# Shaping a nanobody against a charged helical surface

How does a binder grip a surface where acids, bases and hydrocarbon side chains sit side by side? Charged groups give up water reluctantly unless offered a partner, while nonpolar groups favor being covered. This mostly helical site on a response regulator receiver protein from Gammaproteobacteria poses both problems at once.

Target sequence: MLGDDMREVVNILIVEDDEVDVESLKRLFDKKGIKNPVYRAANGVEALEIMRGENNRSKVPKPYVVLLDINMPLMNGIEMLKEMRNDEQLKDSIVFILTTSPRDEDKSISYQLNVAGYFLKQDIKELVNLLSLYWQLNEFPEG

Starting nanobody: QVQLQESGGGLVQPGGSLRLSCAASGTSISDDDVGWYRQAPGKERELVASISDETDIDYAESVEGRFTISRDNVKNTLYLQMNSLKPEDTAMYYCRDNDTFSWGQGTQVTVSS

Predicted structure:
Amino acid sequence: MLGDDMREVVNILIVEDDEVDVESLKRLFDKKGIKNPVYRAANGVEALEIMRGENNRSKVPKPYVVLLDINMPLMNGIEMLKEMRNDEQLKDSIVFILTTSPRDEDKSISYQLNVAGYFLKQDIKELVNLLSLYWQLNEFPEG
Amino acid sequence: QVQLQESGGGLVQPGGSLRLSCAASGTSISDDDVGWYRQAPGKERELVASISDETDIDYAESVEGRFTISRDNVKNTLYLQMNSLKPEDTAMYYCRDNDTFSWGQGTQVTVSS
Repeated sequence: MLGDDMREVVNILIVEDDEVDVESLKRLFDKKGIKNPVYRAANGVEALEIMRGENNRSKVPKPYVVLLDINMPLMNGIEMLKEMRNDEQLKDSIVFILTTSPRDEDKSISYQLNVAGYFLKQDIKELVNLLSLYWQLNEFPEG
Repeated sequence: QVQLQESGGGLVQPGGSLRLSCAASGTSISDDDVGWYRQAPGKERELVASISDETDIDYAESVEGRFTISRDNVKNTLYLQMNSLKPEDTAMYYCRDNDTFSWGQGTQVTVSS
């Protein structure tokens, strides 16, 4: 009872250029009963703008987790992650990487930049299950 | 490892028919949301038809009444029956398993006289 009163709504920021992948994530969230608010950015530049509240965009409310695709136009996921970790307001953000093909170099760099997980898109059902449990059991950073 | 292999594309005259097949391996498609997408030259990829179960089928407005999606769970294969084909249906057609984010390599459909 008291635990339920202290839980916060966790927002999900999906950073993904492929609209079909975004819709697939939303469908899987619905199938698993995940009702958390979803925000979407199509590349790293747009994502940073809505995380910072720039260019007349509404800031993503904290707390949030980031689901980050590596392969995107304009600013790819690794470039975005580096930018986030060098930003005092964003450096503690919780990030999960999604990728279609694992590369040892990308995985190593991602963990050096303190991602919470690194997943293949083909294994997305496991990530969704993890997020469901993670939100129930963990505290999240606040601004 | 999920693999999807499309077949059945080709050149056909307007008004003709084609049947596309997508053989799946590495996952069972029987419980997944699976579908056909297409991309015409210079255009964005678009949904053609998707199926989650026998009662949850979605068609693009431009193909409804002409195309039929189905699947054979024994063969683990997704189908698209395409009738009354029009030049506007010319595109690369892709099979996708939306539950595993897996795409096939595509099969070309060309409708011309």

All structures and binding effects here are computed, with no experimental measurement behind them. Residues are numbered sequentially along each chain, not by an antibody scheme.

At the start, the binder's Tyr37, Arg96 and Trp103 gather around target Val20, with binder Phe101 lying nearby. The binder's Asp32, Asp33 and Asp99 pair with basic target side chains. Each round alters the template, meaning the best design so far.

## 1. What do D32Y and S102N do together?

The pair is predicted to be strongly deleterious. Asp32 in CDR1 forms a salt bridge with target Lys125, while Ser102 in CDR3 has no stable contact. The variant cannot be placed reliably on the target, and neither substitution can be blamed alone.

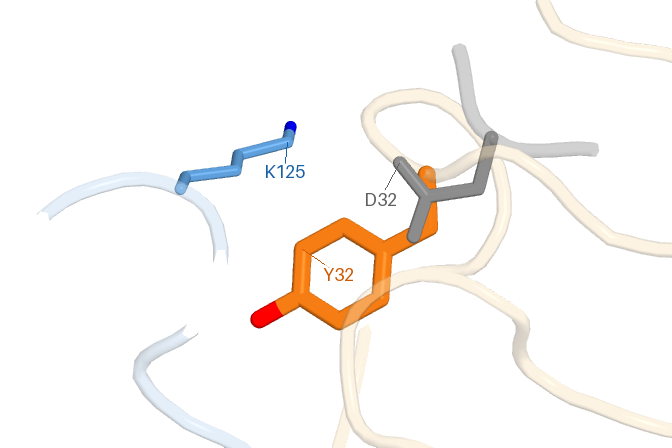
D32Y beside target Lys125, with the old side chain gray, the new one orange and target residues blue. Here and below, any dashes link polar atoms that lie close in one sampled model; only those that persist from model to model count as bonds in the text.

## 2. How does N98L fare?

The prediction is deleterious. Asn98 in CDR3 only grazes target Val20 and Ser24, yet with leucine the binding arrangement becomes uncertain. A side chain unable to hydrogen bond may suit this spot poorly.

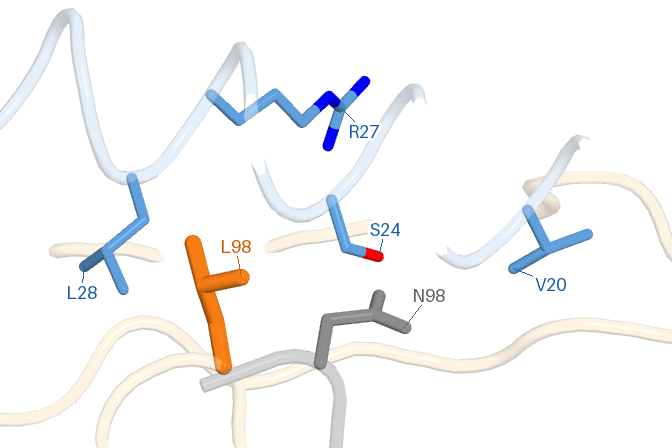
N98L with target Val20, Ser24, Arg27 and Leu28.

## 3. What follows from F101T?

A strongly deleterious effect is predicted. Phe101 in CDR3 rests against target Asp21, Ser24, Leu25, Lys121 and Ile124. Threonine is probably too small to fill that space, though there is no dependable model of the variant complex.

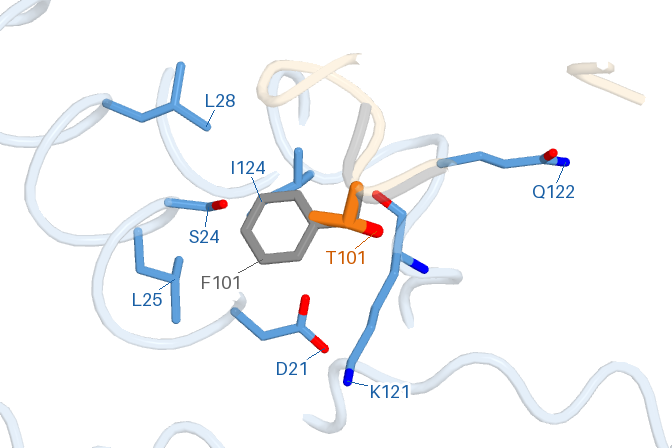
F101T among target Asp21, Ser24, Leu25, Lys121 and Ile124.

## 4. What about D32R with F101Y?

This is predicted to be strongly deleterious, and the placement is again uncertain. Arginine reverses the charge facing target Lys125, while tyrosine adds a hydroxyl to the ring beside target Leu25 and Ile124. Either could be responsible.

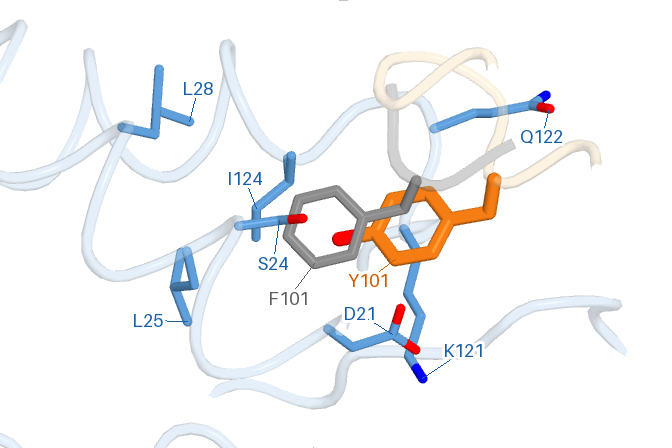
F101Y among target Asp21, Ser24, Leu25, Lys121 and Ile124.

## 5. What does D53F change?

D53F is predicted to be beneficial and enters the template. Asp53 in CDR2 has no lasting partner, whereas phenylalanine lies against target Lys31, plausibly along the lysine's hydrocarbon stem. The gain comes even though binder Arg96 and Asp99 lose their packing against target Val20 and Lys125, respectively.

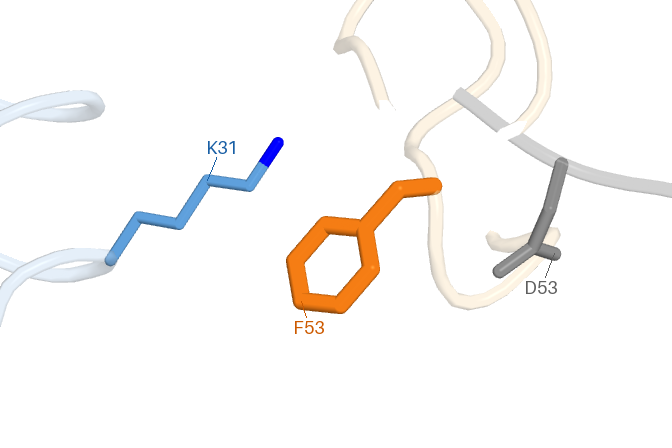
D53F beside target Lys31.

## 6. How does D99N compare?

It is predicted to be strongly deleterious. Asp99 in CDR3 forms a salt bridge with target Lys31, but asparagine merely brushes target Ile124 and Lys125. Binder Asp31 also loses its backbone hydrogen bond to that Lys31. With shape nearly unchanged, the missing charge is the likely cause.

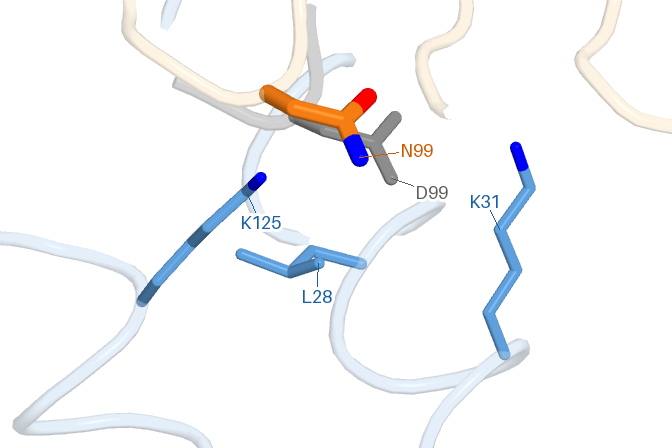
D99N with target Leu28, Lys31 and Lys125.

## 7. What comes of S30A and T100N?

Together they are predicted to be beneficial, and both are carried forward. Position 30 in CDR1 has no stable contact either way, and position 100 in CDR3 still skims target Lys121, Gln122 and Lys125. Binder Arg96 regains target Val20, but the contacts offer no clear explanation.

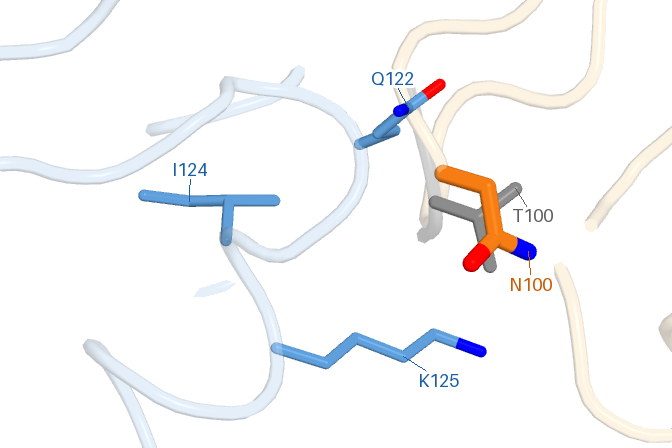
T100N with target Gln122, Ile124 and Lys125.

## 8. What is the effect of D33Y?

The substitution is predicted to be deleterious. Asp33 in CDR1 pairs with target Arg27 and Lys31. Tyrosine still leans on the arginine but cannot form salt bridges. Binder Phe53 also parts from target Lys31, and binder Glu54 from target Arg27.

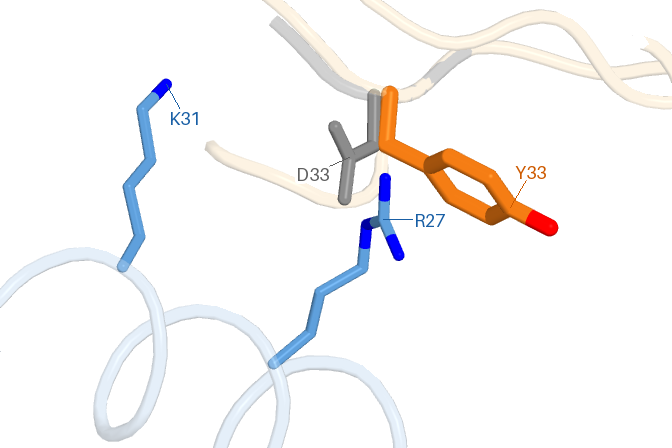
D33Y facing target Arg27 and Lys31.

## 9. Where do S52F and N100V lead?

They lead to a deleterious prediction. Both positions go from glancing contact to closer packing, CDR2 Phe52 against target Arg27 and CDR3 Val100 against target Gln122. However, the arginine loses its salt bridge to binder Glu54 and its packing with binder Asp33, which may outweigh the gains.

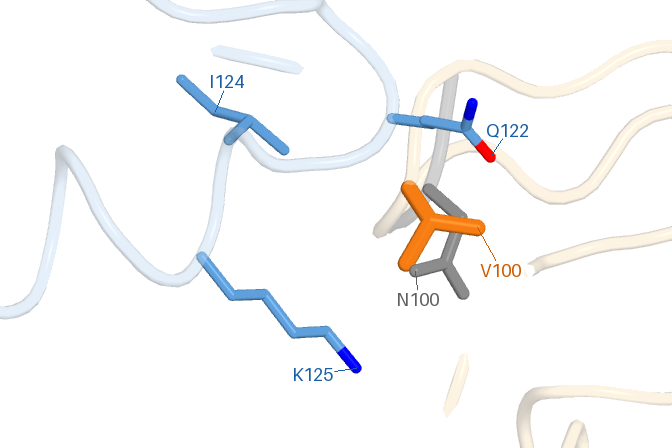
N100V with target Gln122, Ile124 and Lys125.

## 10. What happens with R96T?

R96T is predicted to be deleterious. Arg96 in CDR3 covers target Val20, pairs with target Asp21 and hydrogen bonds to target Ser24. The short, uncharged threonine does none of this. New framework contacts appear, but binder Asp32 and Asp33 each lose a salt bridge.

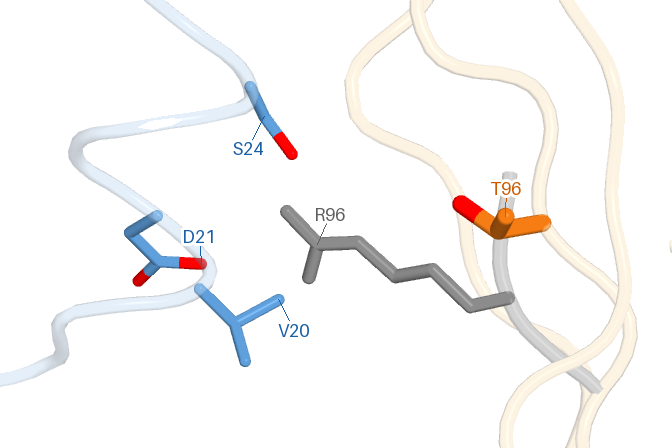
R96T with target Val20, Asp21 and Ser24.

## 11. How do E54D and N98K fare?

The combination is predicted to be strongly deleterious, with no trustworthy binding geometry. In the template, CDR2 Glu54 pairs with target Arg27, and binder Asn98 hydrogen bonds to target Ser24. A shorter acid might not reach the arginine, and lysine might repel it, but the effects cannot be separated.

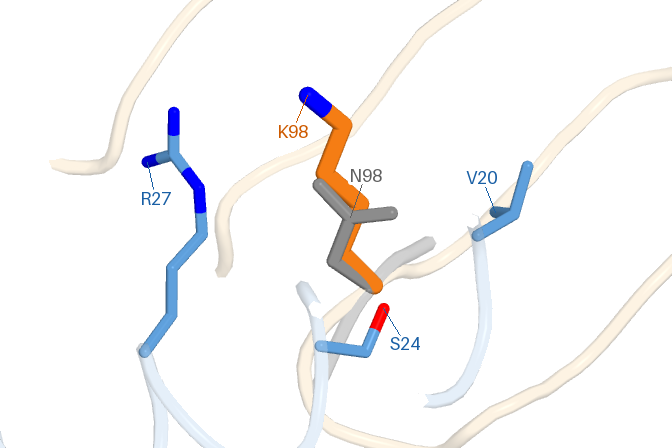
N98K with target Val20, Ser24 and Arg27.

## 12. What does F53D do in this template?

Restoring aspartate is predicted to be strongly deleterious. The ring's contact with target Lys31 vanishes, as do the links from binder Glu54 and Asn98 to target Arg27 and Ser24. An acid near a lysine evidently does not guarantee a salt bridge.

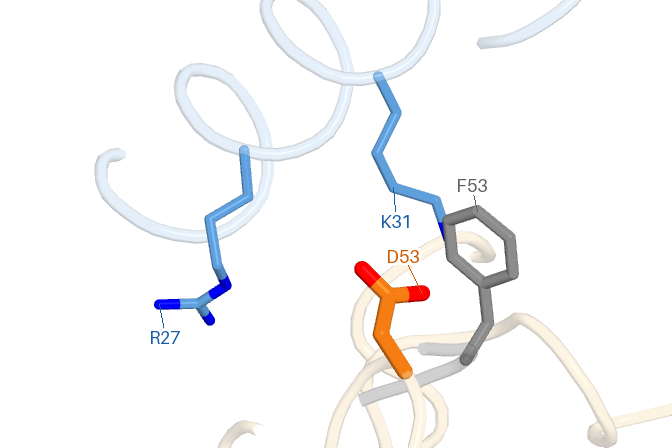
F53D with target Arg27 and Lys31.

## 13. What results from D99W?

A deleterious effect is predicted. Tryptophan trades the salt bridge to target Lys31 for packing against that lysine and target Leu28. Binder Asp33 loses its own bridge to the lysine, and binder Glu54 approaches the like-charged target Asp30. Extra surface seems not to repay the lost charge pairing.

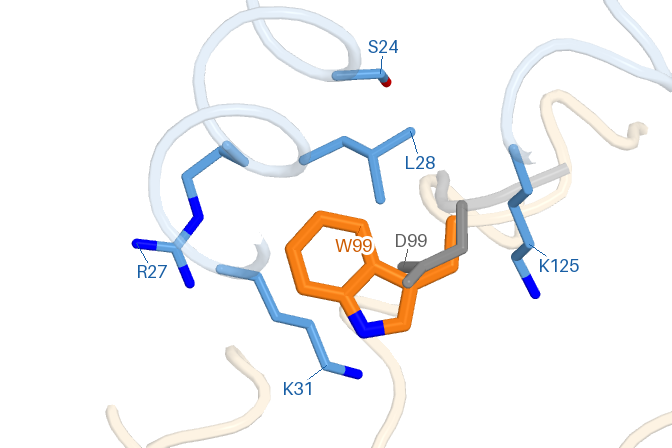
D99W with target Ser24, Arg27, Leu28, Lys31 and Lys125.

## 14. What about N98D with D99Y?

These are predicted to be strongly deleterious. Binder Asp98 keeps the hydrogen bond to target Ser24 and pairs with target Arg27, while binder Tyr99 lies against target Leu28, Lys31 and Lys125. Yet the salt bridges from binder positions 33 and 99 all disappear, a plausible cost of the combination.

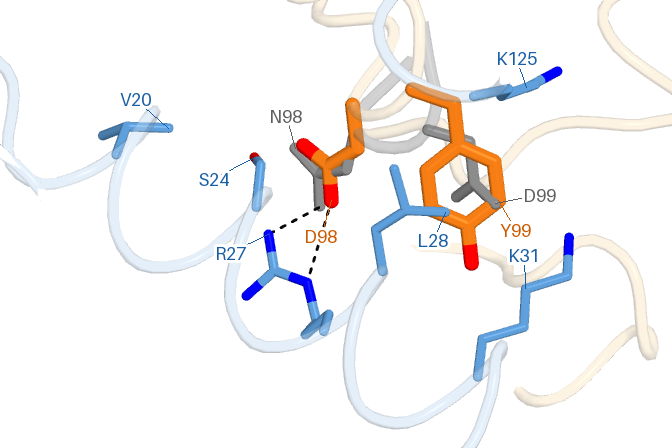
N98D and D99Y with target Ser24, Arg27, Leu28, Lys31 and Lys125.

## 15. How does N98Y compare?

N98Y is predicted to be beneficial and joins the template. Where asparagine hydrogen bonds to target Ser24, tyrosine spreads across target Glu23, Ser24 and Arg27, with a backbone hydrogen bond to the serine. Its broad, polar-tipped ring may fit where leucine does not.

Binder Arg45 and Ser50 also engage target Asp18 and Arg27, respectively, although binder Asp32 and Glu54 lose their salt bridges.

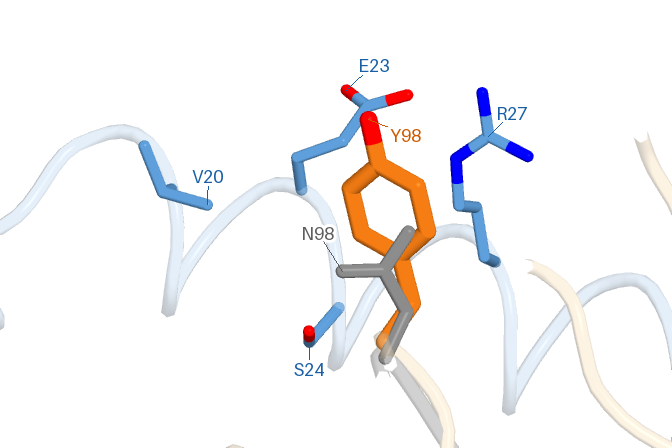
N98Y with target Val20, Glu23, Ser24 and Arg27.

## 16. What does D33M change?

The change is predicted to be deleterious. Methionine touches target Arg27 but forfeits the salt bridges to it and to target Lys31. Binder Ser50 and Tyr98 also let go of the arginine. As in round 8, packing appears a poor replacement for charge here.

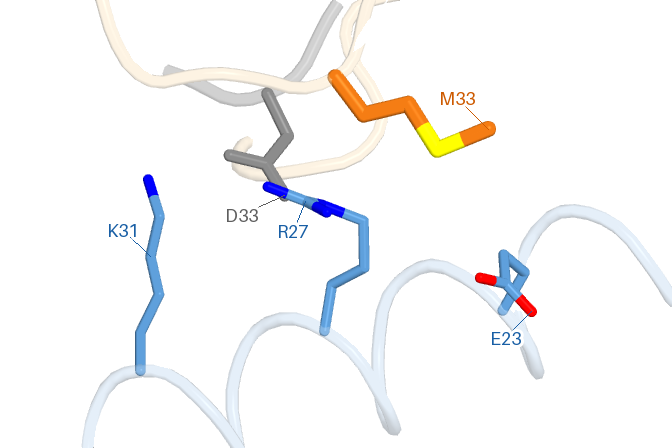
D33M with target Glu23, Arg27 and Lys31.

## 17. What is the effect of S50E?

It is predicted to be neutral, so the template keeps serine. In CDR2, a hydrogen bond to target Arg27 becomes a salt bridge. The cost of stripping water from glutamate may cancel the attraction, especially as binder Asp33 already pairs with that arginine.

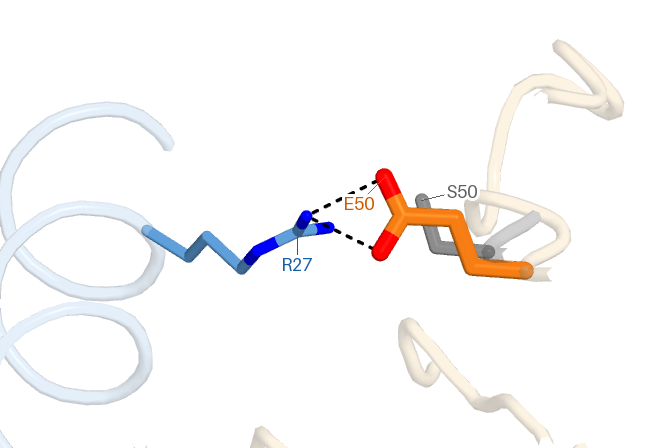
S50E beside target Arg27.

## 18. What follows from Y98E?

The prediction is strongly deleterious. Glutamate hydrogen bonds to target Ser24 and pairs with target Arg27, but the ring's broad contact is gone, and binder Asp33 and Ser50 lose their bonds to the arginine. The new acid may simply displace existing partners.

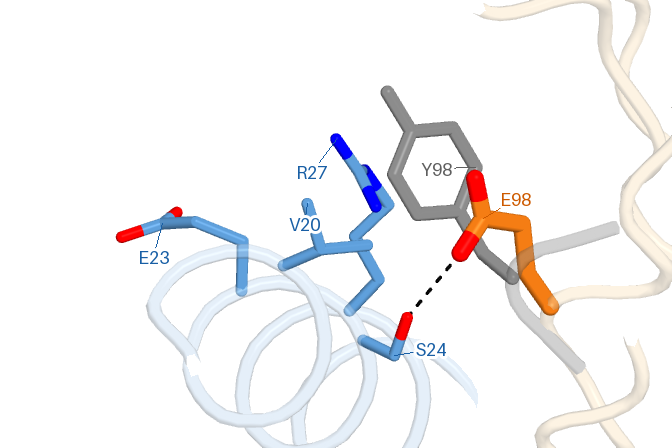
Y98E with target Val20, Glu23, Ser24 and Arg27.

## What this target wants

The best design comes from round 15 and carries S30A, D53F, N98Y and T100N. It is predicted to be far better than the start, with a confidently modelled interface.

Final sequence: QVQLQESGGGLVQPGGSLRLSCAASGTSIADDDVGWYRQAPGKERELVASISFETDIDYAESVEGRFTISRDNVKNTLYLQMNSLKPEDTAMYYCRDYDNFSWGQGTQVTVSS

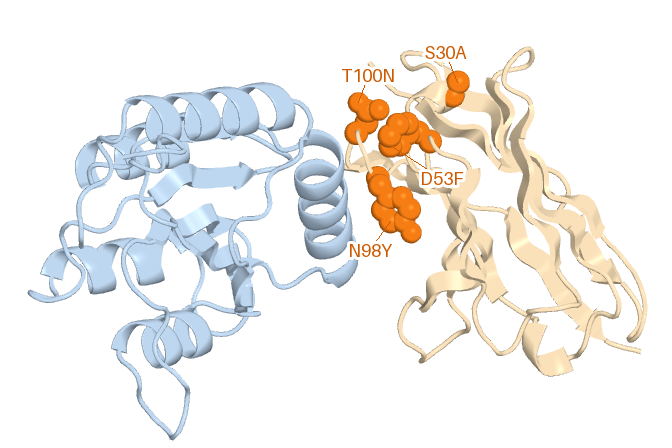
The final complex, with the target pale blue, the binder pale orange and side chains that differ from the start as orange spheres.

The predictions favor aromatic rings at particular binder positions: Phe101 against target Leu25 and Ile124, Tyr98 across target Glu23, Ser24 and Arg27, and Phe53 against target Lys31. Framework Tyr37 and Trp103 cover target Val20, though neither is varied here.

They also favor precisely placed charges. Binder Asp33 and Asp99 meet the target's basic Arg27 and Lys31 patch, while the long binder Arg96 reaches target Asp21.

The models argue against trading those charges for uncharged side chains, shrinking binder Phe101, or replacing the rings at binder positions 53 and 98 with acids. On this surface, they favor adding aromatic cover while keeping the central salt bridges intact.